Substitutions in a minibinder against a DUF6884 domain-containing protein

The starting design is an 88-residue minibinder that lays its second helix against a helical face of the target, a DUF6884 domain-containing protein from Actinomycetes. All structures and binding outcomes here are computed by a model, not measured.

Target sequence: MASPDLLLVTCVYEKADGPRAAKDLYVGPYFARLRRYVGRQAKPWFILSGEHGLVQPEEWMAPYDRALPDTPEWYQEAWGLWVTTRLRLLAGDLKGRVIEIHASRHYVAHVAPHLEEAGAVVEVPLADVPWDEHLNW

Starting binder sequence: MEKKLKEMSLKELKEYIEEKGEEKSIEAWILYLLKILHDLGVKPPMTESLFKMIFMVKEGLEEGMEPEDIKKEVKEFLKEQGIKVKEE

A model of the two together, with the target as the first chain:
């Protein structure tokens, strides 16, 4: 696979009890596999949160219950723009950057158009892979 | 390595946005707000208060306010909402 310049990974449903660094907040085998994968990439990575938008792995967060698909349409449309703009703030100019995303189609659909408008190349390696097969990736 | 946007002063960020020709876009207003919130140590939940602050930035810039003066207005709004901000 091509090496990305940065990675975006989805949050997952189950969260640990109590506040901690965002990278440690999400529990379960899928997030654990994603975290190991991103660790091998040695590239900057960020978490897509329905409640907070773009989150750095070291950010201190309390558990929350807001999933993007459960929010109003105006929220979902603004969310993508907010995420993309925060990424630009934290990581710099996105033009020509290869951004690899590991998230459900709903999250991808609301962020990828904004990233592409900013000039990034968006890659979603598992877009056509059924969920059951993601754990073998 | 070029200076990252989060490391810029608000004055430097204004110059950057103007050099890009972006100063009248919603993306620019959000970028200003995100930088202000970053400097104030506020982690922004996506609420109605957030959208009010985007509007405050838009109006302040259209009135010719300097970004530091807009930051002061955003800081006061956050305090009125009971939100803790980073002190100087």
């Amino acid at each position: 696979m091509a090496s990305p310049d940065l990675l975006l990974v989805t949050c997952v449903y189950e969260k640990a009890d109590g506040p901690r660094a965002a990278k440690d907040l999400y529990v379960g085998p899928y997030f654990a596999r994603l975290r190991r994968y991103v660790g091998r990439q040695a590239k900057p990575w960020f978490i897509l949160s329905g409640e907070h938008g773009l989150v750095q792995p070291e950010e201190w967060m309390a558990p929350y219950d807001r999933a993007l698909p459960d929010t109003p349409e105006w929220y979902q449309e603004a969310w993508g723009l907010w995420v993309t703009t925060r990424l630009r703030l934290l990581a710099g100019d996105l033009k020509g950057r290869v951004i690899e995303i590991h998230a459900s189609r709903h999250y991808v659909a609301h962020v990828a158009p904004h990233l592409e408008e900013a000039g990034a190349v968006v890659e979603v390696p598992l877009a056509d892979v059924p969920w059951d097969e993601h754990l073998n990736w | 390595m070029e200076k990252k946007l989060k490391e810029m002063s608000l004055k430097e960020l204004k110059e950057y946005i103007e050099e890009k020709g972006e100063e009248k876009s919603i993306e620019a207003w959000i970028l200003y707000l995100l930088k202000i919130l970053h400097d104030l140590g506020v982690k922004p939940p996506m609420t109605e208060s957030l959208f009010k602050m985007i509007f405050m930035v838009k109006e302040g810039l259209e009135e010719g306010m300097e970004p530091e003066d807009i930051k002061k207005e955003v800081k006061e709004f956050l305090k009125e909402q009971g939100i803790k901000v980073k002190e100087e």

The binder's Ile30, Leu31, Leu33 and Leu34 cover a patch formed by target Leu81, Trp82, Thr85, Arg86 and Leu89. On one side, binder Leu5, Lys6, Tyr16 and Glu22 gather around target Arg88 and Leu89. On the other, binder Met46 and Phe51 reach toward target Trp74, Tyr75, Ala78 and Trp79. Each variant carries substitutions in the binder and is compared with the parent, the best design so far.

Leu5, in a binder loop, rests against target Arg88 and Leu89. Does Leu5Val improve on the parent? No, predicted binding declines. The variant cannot be placed reliably, so any reason is tentative, but the shorter, branched valine may fit this spot less well.

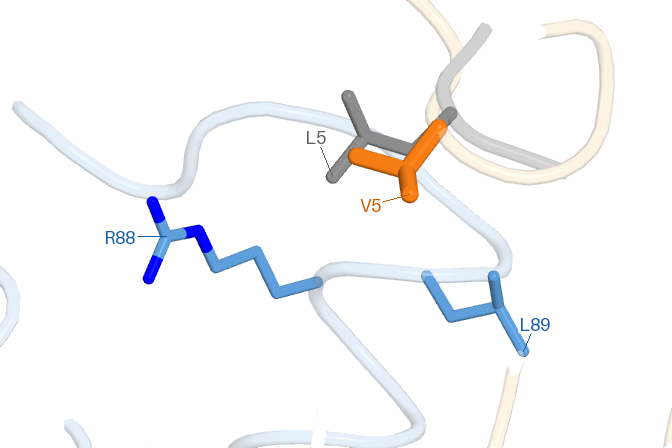
Leu5Val beside target Arg88 and Leu89, with the old side chain gray, the new one orange and target residues blue. Only one of the repeated predictions is pictured each time, with dashes for its possible hydrogen bonds; the text goes by what most predictions agree on, which may be fewer bonds.

Leu5Trp puts a large aromatic ring at the same contact with target Arg88 and Leu89. Which way does affinity shift? Sharply downward, by prediction. No dependable pose emerges, and the ring may be too bulky for the space.

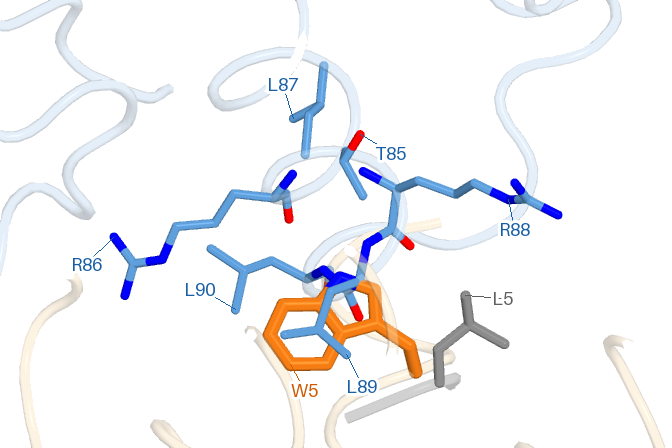
Leu5Trp laid onto the parent's pose, near target Thr85 through Leu90.

Binder Glu22 forms a salt bridge with target Arg88, while Glu27 lies against target Leu81. What is the verdict on Glu22Gln/Glu27Gln? Very unfavourable, with much weaker predicted binding and an uncertain pose. Glutamine keeps the size but not the charge, so losing the salt bridge is a plausible cause, though the two substitutions cannot be separated.

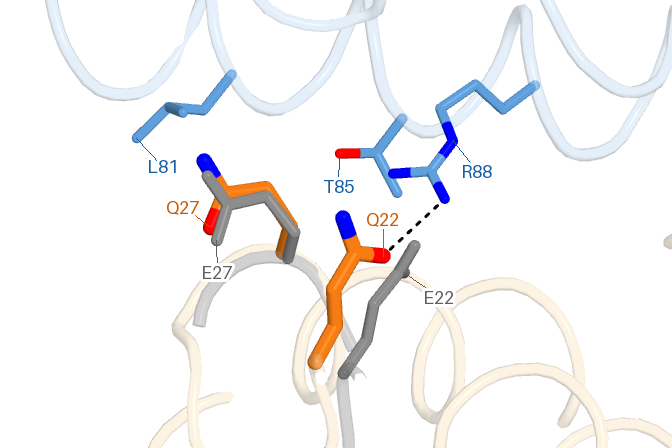
Glu22Gln/Glu27Gln with target Leu81, Thr85 and Arg88.

Would Glu22Leu, which changes only the salt-bridge partner of target Arg88, strengthen the grip? No, the modelled grip weakens. The binder's placement is doubtful, but leucine cannot pair with arginine's charge, which suggests that the acid matters.

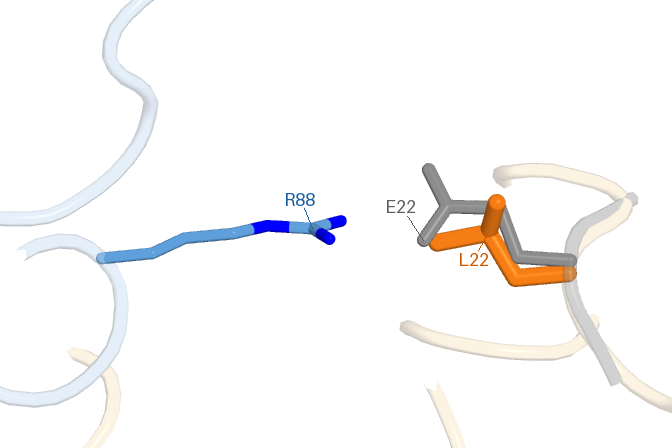
Glu22Leu laid onto the parent's pose, beside target Arg88.

Leu50, in the binder's third helix, leans on target Trp82. How does Leu50Ser alter the interaction? The predicted interaction is enhanced, and this variant becomes the parent. Serine still touches Trp82, so the contacts do not explain the gain. A smaller side chain may let the surrounding residues settle around the ring.

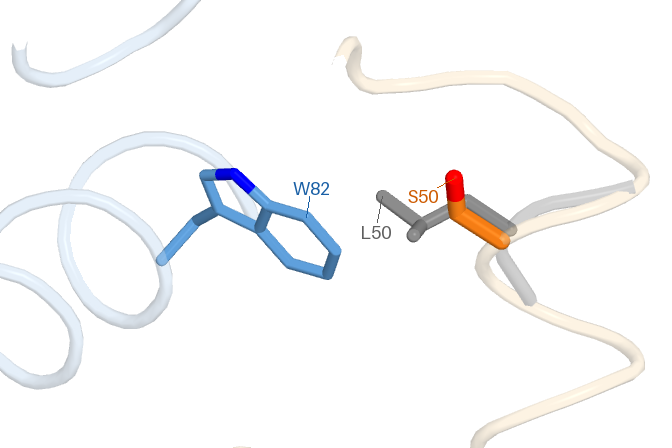
Leu50Ser beside target Trp82.

Leu5Tyr/Glu22Trp places aromatics where the binder touches target Leu89 and bridges to Arg88. Is binding better than the parent's? No, it is predicted to decline steeply. With no trustworthy pose, both added bulk and the lost charge are suspects.

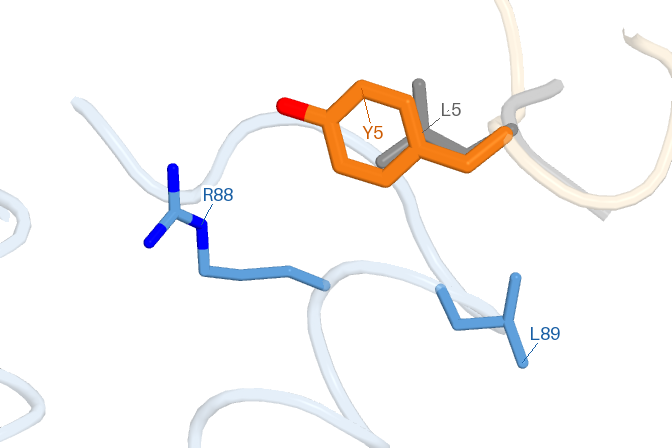
Leu5Tyr beside target Arg88 and Leu89.

Binder Leu34 sits against target Trp82, Thr85 and Arg86, and Leu5 against Arg88 and Leu89. In which direction does Leu5Val/Leu34Ile move affinity? Downward, with a large expected drop and an unresolved pose. Valine was already costly alone. Isoleucine, which branches close to the backbone, may add a poor fit, but it is not tested separately.

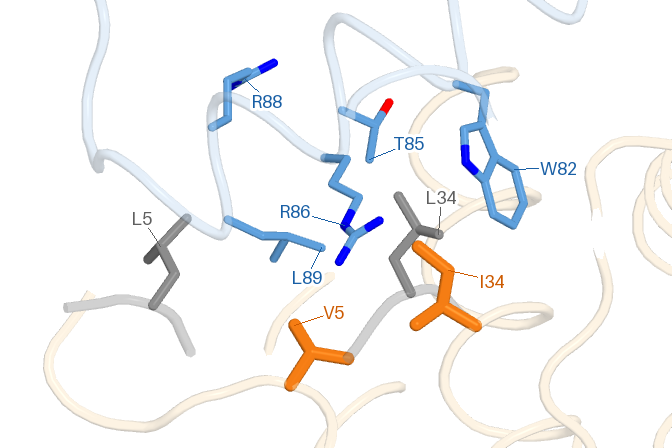
Leu5Val/Leu34Ile with target Trp82, Thr85, Arg86, Arg88 and Leu89.

Binder Lys6 shares a backbone hydrogen bond with target Leu89 and touches Leu89 and Leu90. How is Lys6Arg judged? Unfavourably, as computed binding is weaker. Arginine keeps the charge and the same contacts, leaving the loss unexplained.

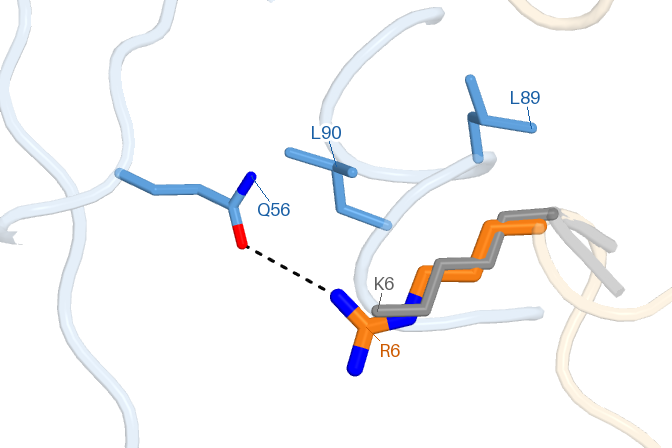
Lys6Arg with target Gln56, Leu89 and Leu90.

Met46, in a binder loop, nestles among target Tyr75, Ala78, Trp79 and Trp82. Would Met46Leu tighten the hold? No, predicted binding stays roughly where it was, and the parent is kept. Leucine meets the same residues, so this largely aromatic pocket seems to accept either nonpolar chain.

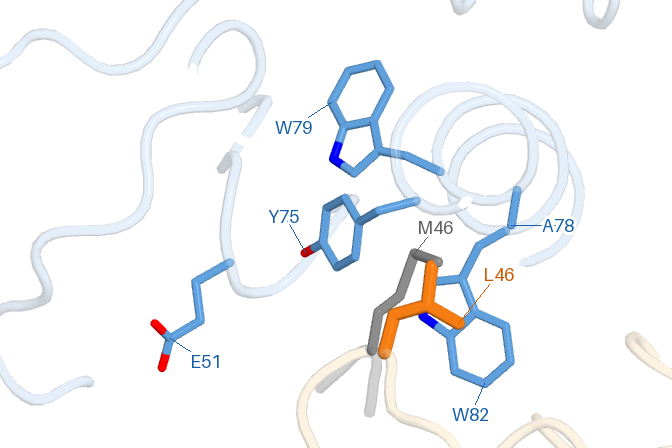
Met46Leu among target Glu51, Tyr75, Ala78, Trp79 and Trp82.

Binder Pro45 only grazes target Glu51 and His52, while Leu5 contacts Arg88 and Leu89. What does Leu5Val/Pro45Phe do to the interaction? The modelled interaction is diminished. Phenylalanine reaches His52, but valine keeps only Leu89. Binder Lys6 loses its backbone bond to target Leu89 and its contact with Leu90, and binder Lys35 leaves Leu89. Loosening at that end probably outweighs anything the ring adds.

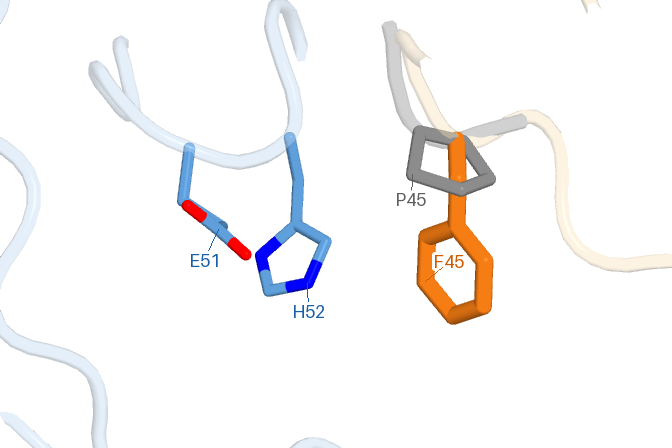
Pro45Phe beside target Glu51 and His52.

In the current parent, the loop residue Lys43 just brushes target Glu59 and Trp60. Does Lys43Leu bind the target better? Yes, predicted binding improves greatly, and this variant is the new parent. Leucine settles against His52 on a target strand. It probably offers useful nonpolar contact where a flexible, charged chain contributed little.

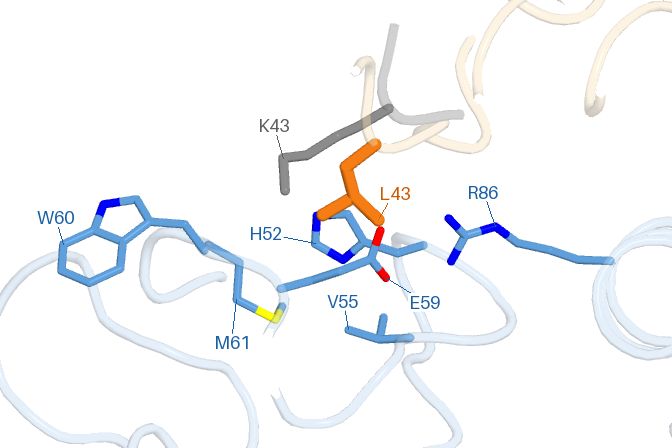
Lys43Leu with target His52, Val55, Glu59, Trp60, Met61 and Arg86.

Leu5Asp brings an acid to the binder's contact with target Arg88 and Leu89. Where does affinity go? It is expected to fall a long way. Aspartate touches only Leu89 and forms no salt bridge, while binder Tyr16 loses its hydrogen bond to target Arg88. The site appears to need nonpolar contact despite the nearby positive charge.

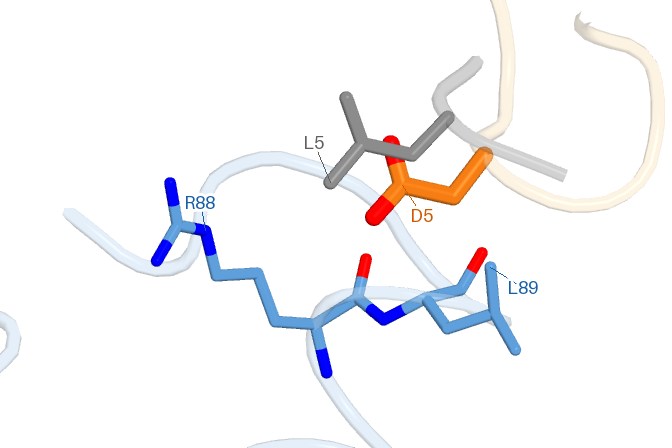
Leu5Asp beside target Arg88 and Leu89.

What is the verdict on Leu34Asp, at the binder position touching target Trp82, Thr85 and Arg86? Strongly unfavourable, with far weaker modelled binding. Aspartate hydrogen-bonds to Trp82 and the Arg86 backbone but loses Thr85. Elsewhere, binder Lys20 gains a salt bridge to target Asp93, and the backbone of binder Pro44 bonds to target His52. These bonds apparently cannot repay the cost of stripping water from a charge in a nonpolar patch.

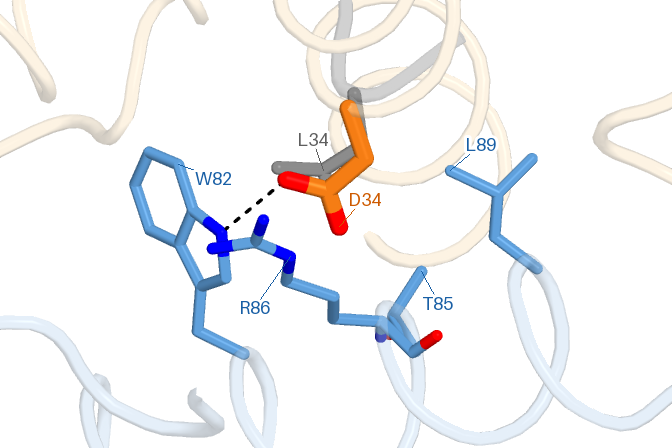
Leu34Asp with target Trp82, Thr85, Arg86 and Leu89.

Binder Leu31 covers target Thr85 and Leu89, and Glu22 pairs with Arg88. Would Glu22Leu/Leu31Glu give a firmer grip? No, the predicted grip is much weaker. Neither new residue holds a lasting contact. Binder Tyr16, Pro44 and Met46 also lose links to target Arg88, Arg86 and Arg66, respectively. The acid at 31 evidently does not replace the lost bridge, and it may spoil the nonpolar patch too.

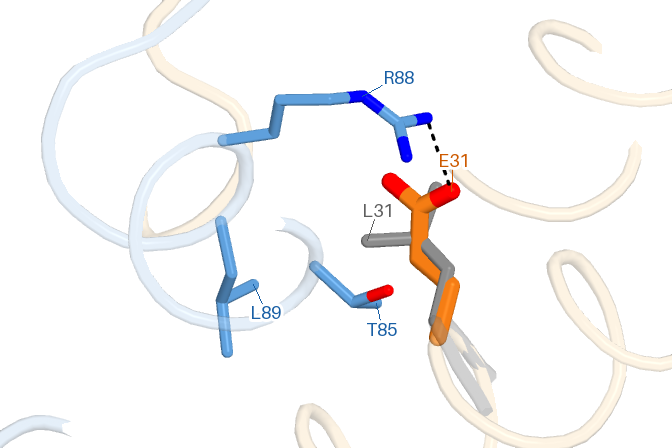
Leu31Glu with target Thr85, Arg88 and Leu89.

Binder Lys4 has only a glancing contact with target Leu90. How does Lys4Arg affect the interaction? The computed interaction is essentially unaltered, so the parent stays. Arginine is just as peripheral, which probably explains the indifference.

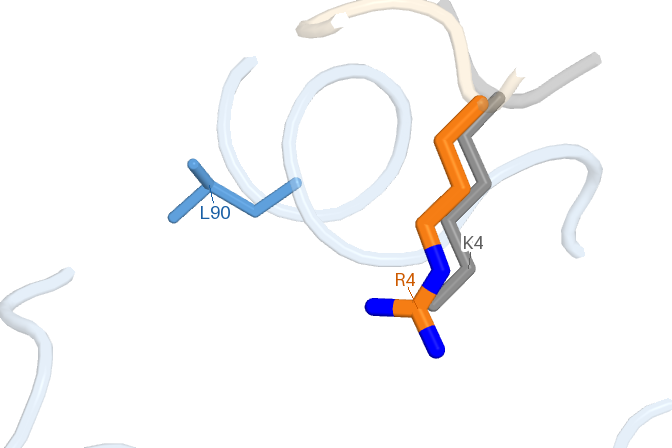
Lys4Arg near target Leu90.

Ile30, on the binder's second helix, fits against target Leu81, Trp82 and Thr85. Is Ile30Ser an improvement? No, binding is predicted to decline. Serine only skims Thr85, and the bond from binder Tyr16 to target Arg88 disappears. The small polar group likely leaves this patch uncovered.

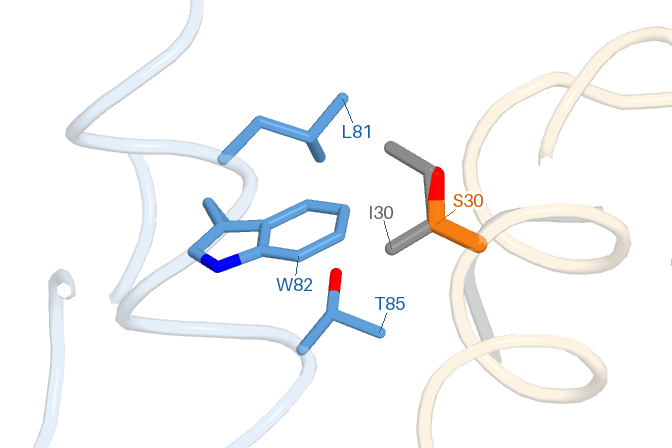
Ile30Ser with target Leu81, Trp82 and Thr85.

Leu5Pro/Met46Leu alters both the contact with target Arg88 and Leu89 and the residue in the pocket by target Trp79. Which way does affinity move? Upward, by prediction, and both substitutions are carried forward. Proline keeps both contacts, while leucine keeps the pocket and adds a backbone hydrogen bond to target Tyr75. Binder Lys4 now reaches target Ala91 and Gly92, and binder Tyr16 rests against Arg88. Proline may stiffen the loop in a useful shape, as the other replacements at 5 could not. Met46Leu was neutral in an earlier parent, which hints at proline's role without isolating it.

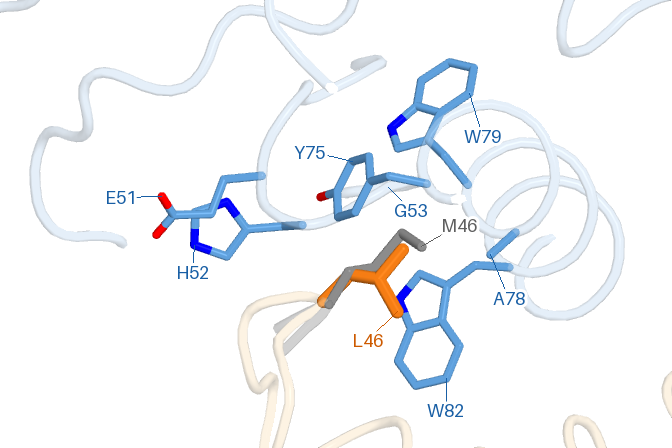
Met46Leu with target Glu51, His52, Tyr75, Ala78, Trp79 and Trp82.

How does Ile30Leu fare at the contact with target Leu81, Trp82 and Thr85? It is neutral, with predicted binding about unchanged, and is not kept. Leucine covers the same residues. Binder Leu46 gains target His52 but loses its bond to Tyr75, and binder Phe51 gains target Trp82. Nonpolar bulk seems to matter more than exact branching here.

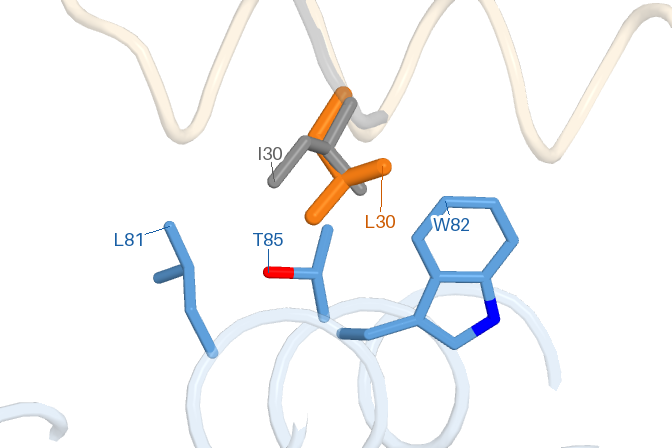
Ile30Leu with target Leu81, Trp82 and Thr85.

Binder Tyr16 rests on and hydrogen-bonds to target Arg88, while Ser50 touches Trp82. Would Tyr16Glu/Ser50Met strengthen the grip? No, the model predicts a weaker one. Glutamate finds no stable partner, and binder Lys20 sits near the like charge of target Arg88. Methionine still touches Trp82, and binder Pro44 gains a backbone bond to target His52 as Leu46 loses its bond to Tyr75. Losing the tyrosine, restoring bulk at 50, or both could be responsible.

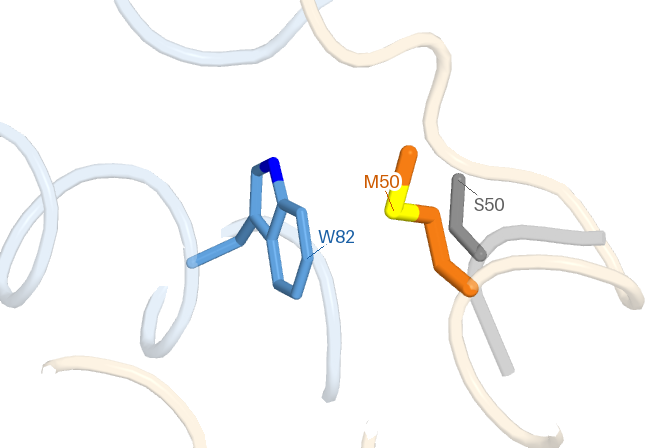
Ser50Met beside target Trp82.

The best design overall is Leu5Pro/Lys43Leu/Met46Leu/Leu50Ser, predicted to bind far better than the start, with a confidently modelled interface. In this complex, binder Leu43 lies against target Val55 and Glu59.

Final binder sequence: MEKKPKEMSLKELKEYIEEKGEEKSIEAWILYLLKILHDLGVLPPLTESSFKMIFMVKEGLEEGMEPEDIKKEVKEFLKEQGIKVKEE

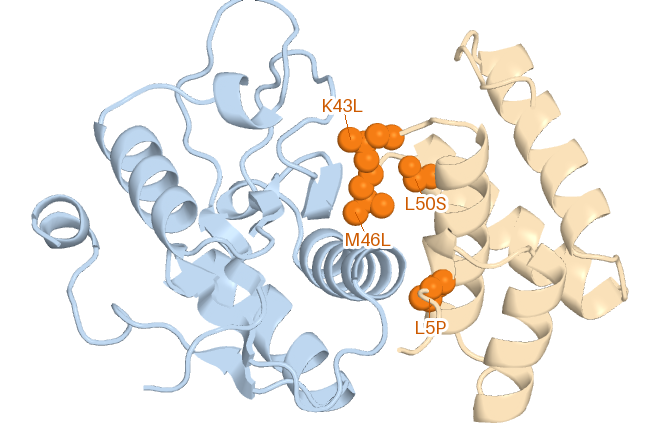
The final complex, with the target pale blue, the binder pale orange and side chains that differ from the start as orange spheres.

The predictions favour a nonpolar surface over target Leu81, Trp82, Thr85 and Leu89, supplied by isoleucine or leucine at binder position 30 and leucines at 31 and 34. Around target Arg88 and Leu89, they favour Glu22 for the salt bridge, lysine at 6 and proline or leucine at 5, and probably Tyr16. At the other end, they favour leucine over lysine at 43, leucine or methionine in the aromatic pocket at 46, and a small serine at 50. They argue against valine, aromatics or aspartate at 5, arginine at 6, serine at 30, removing the acid at 22, and placing acids in the nonpolar patch, even where new hydrogen bonds form.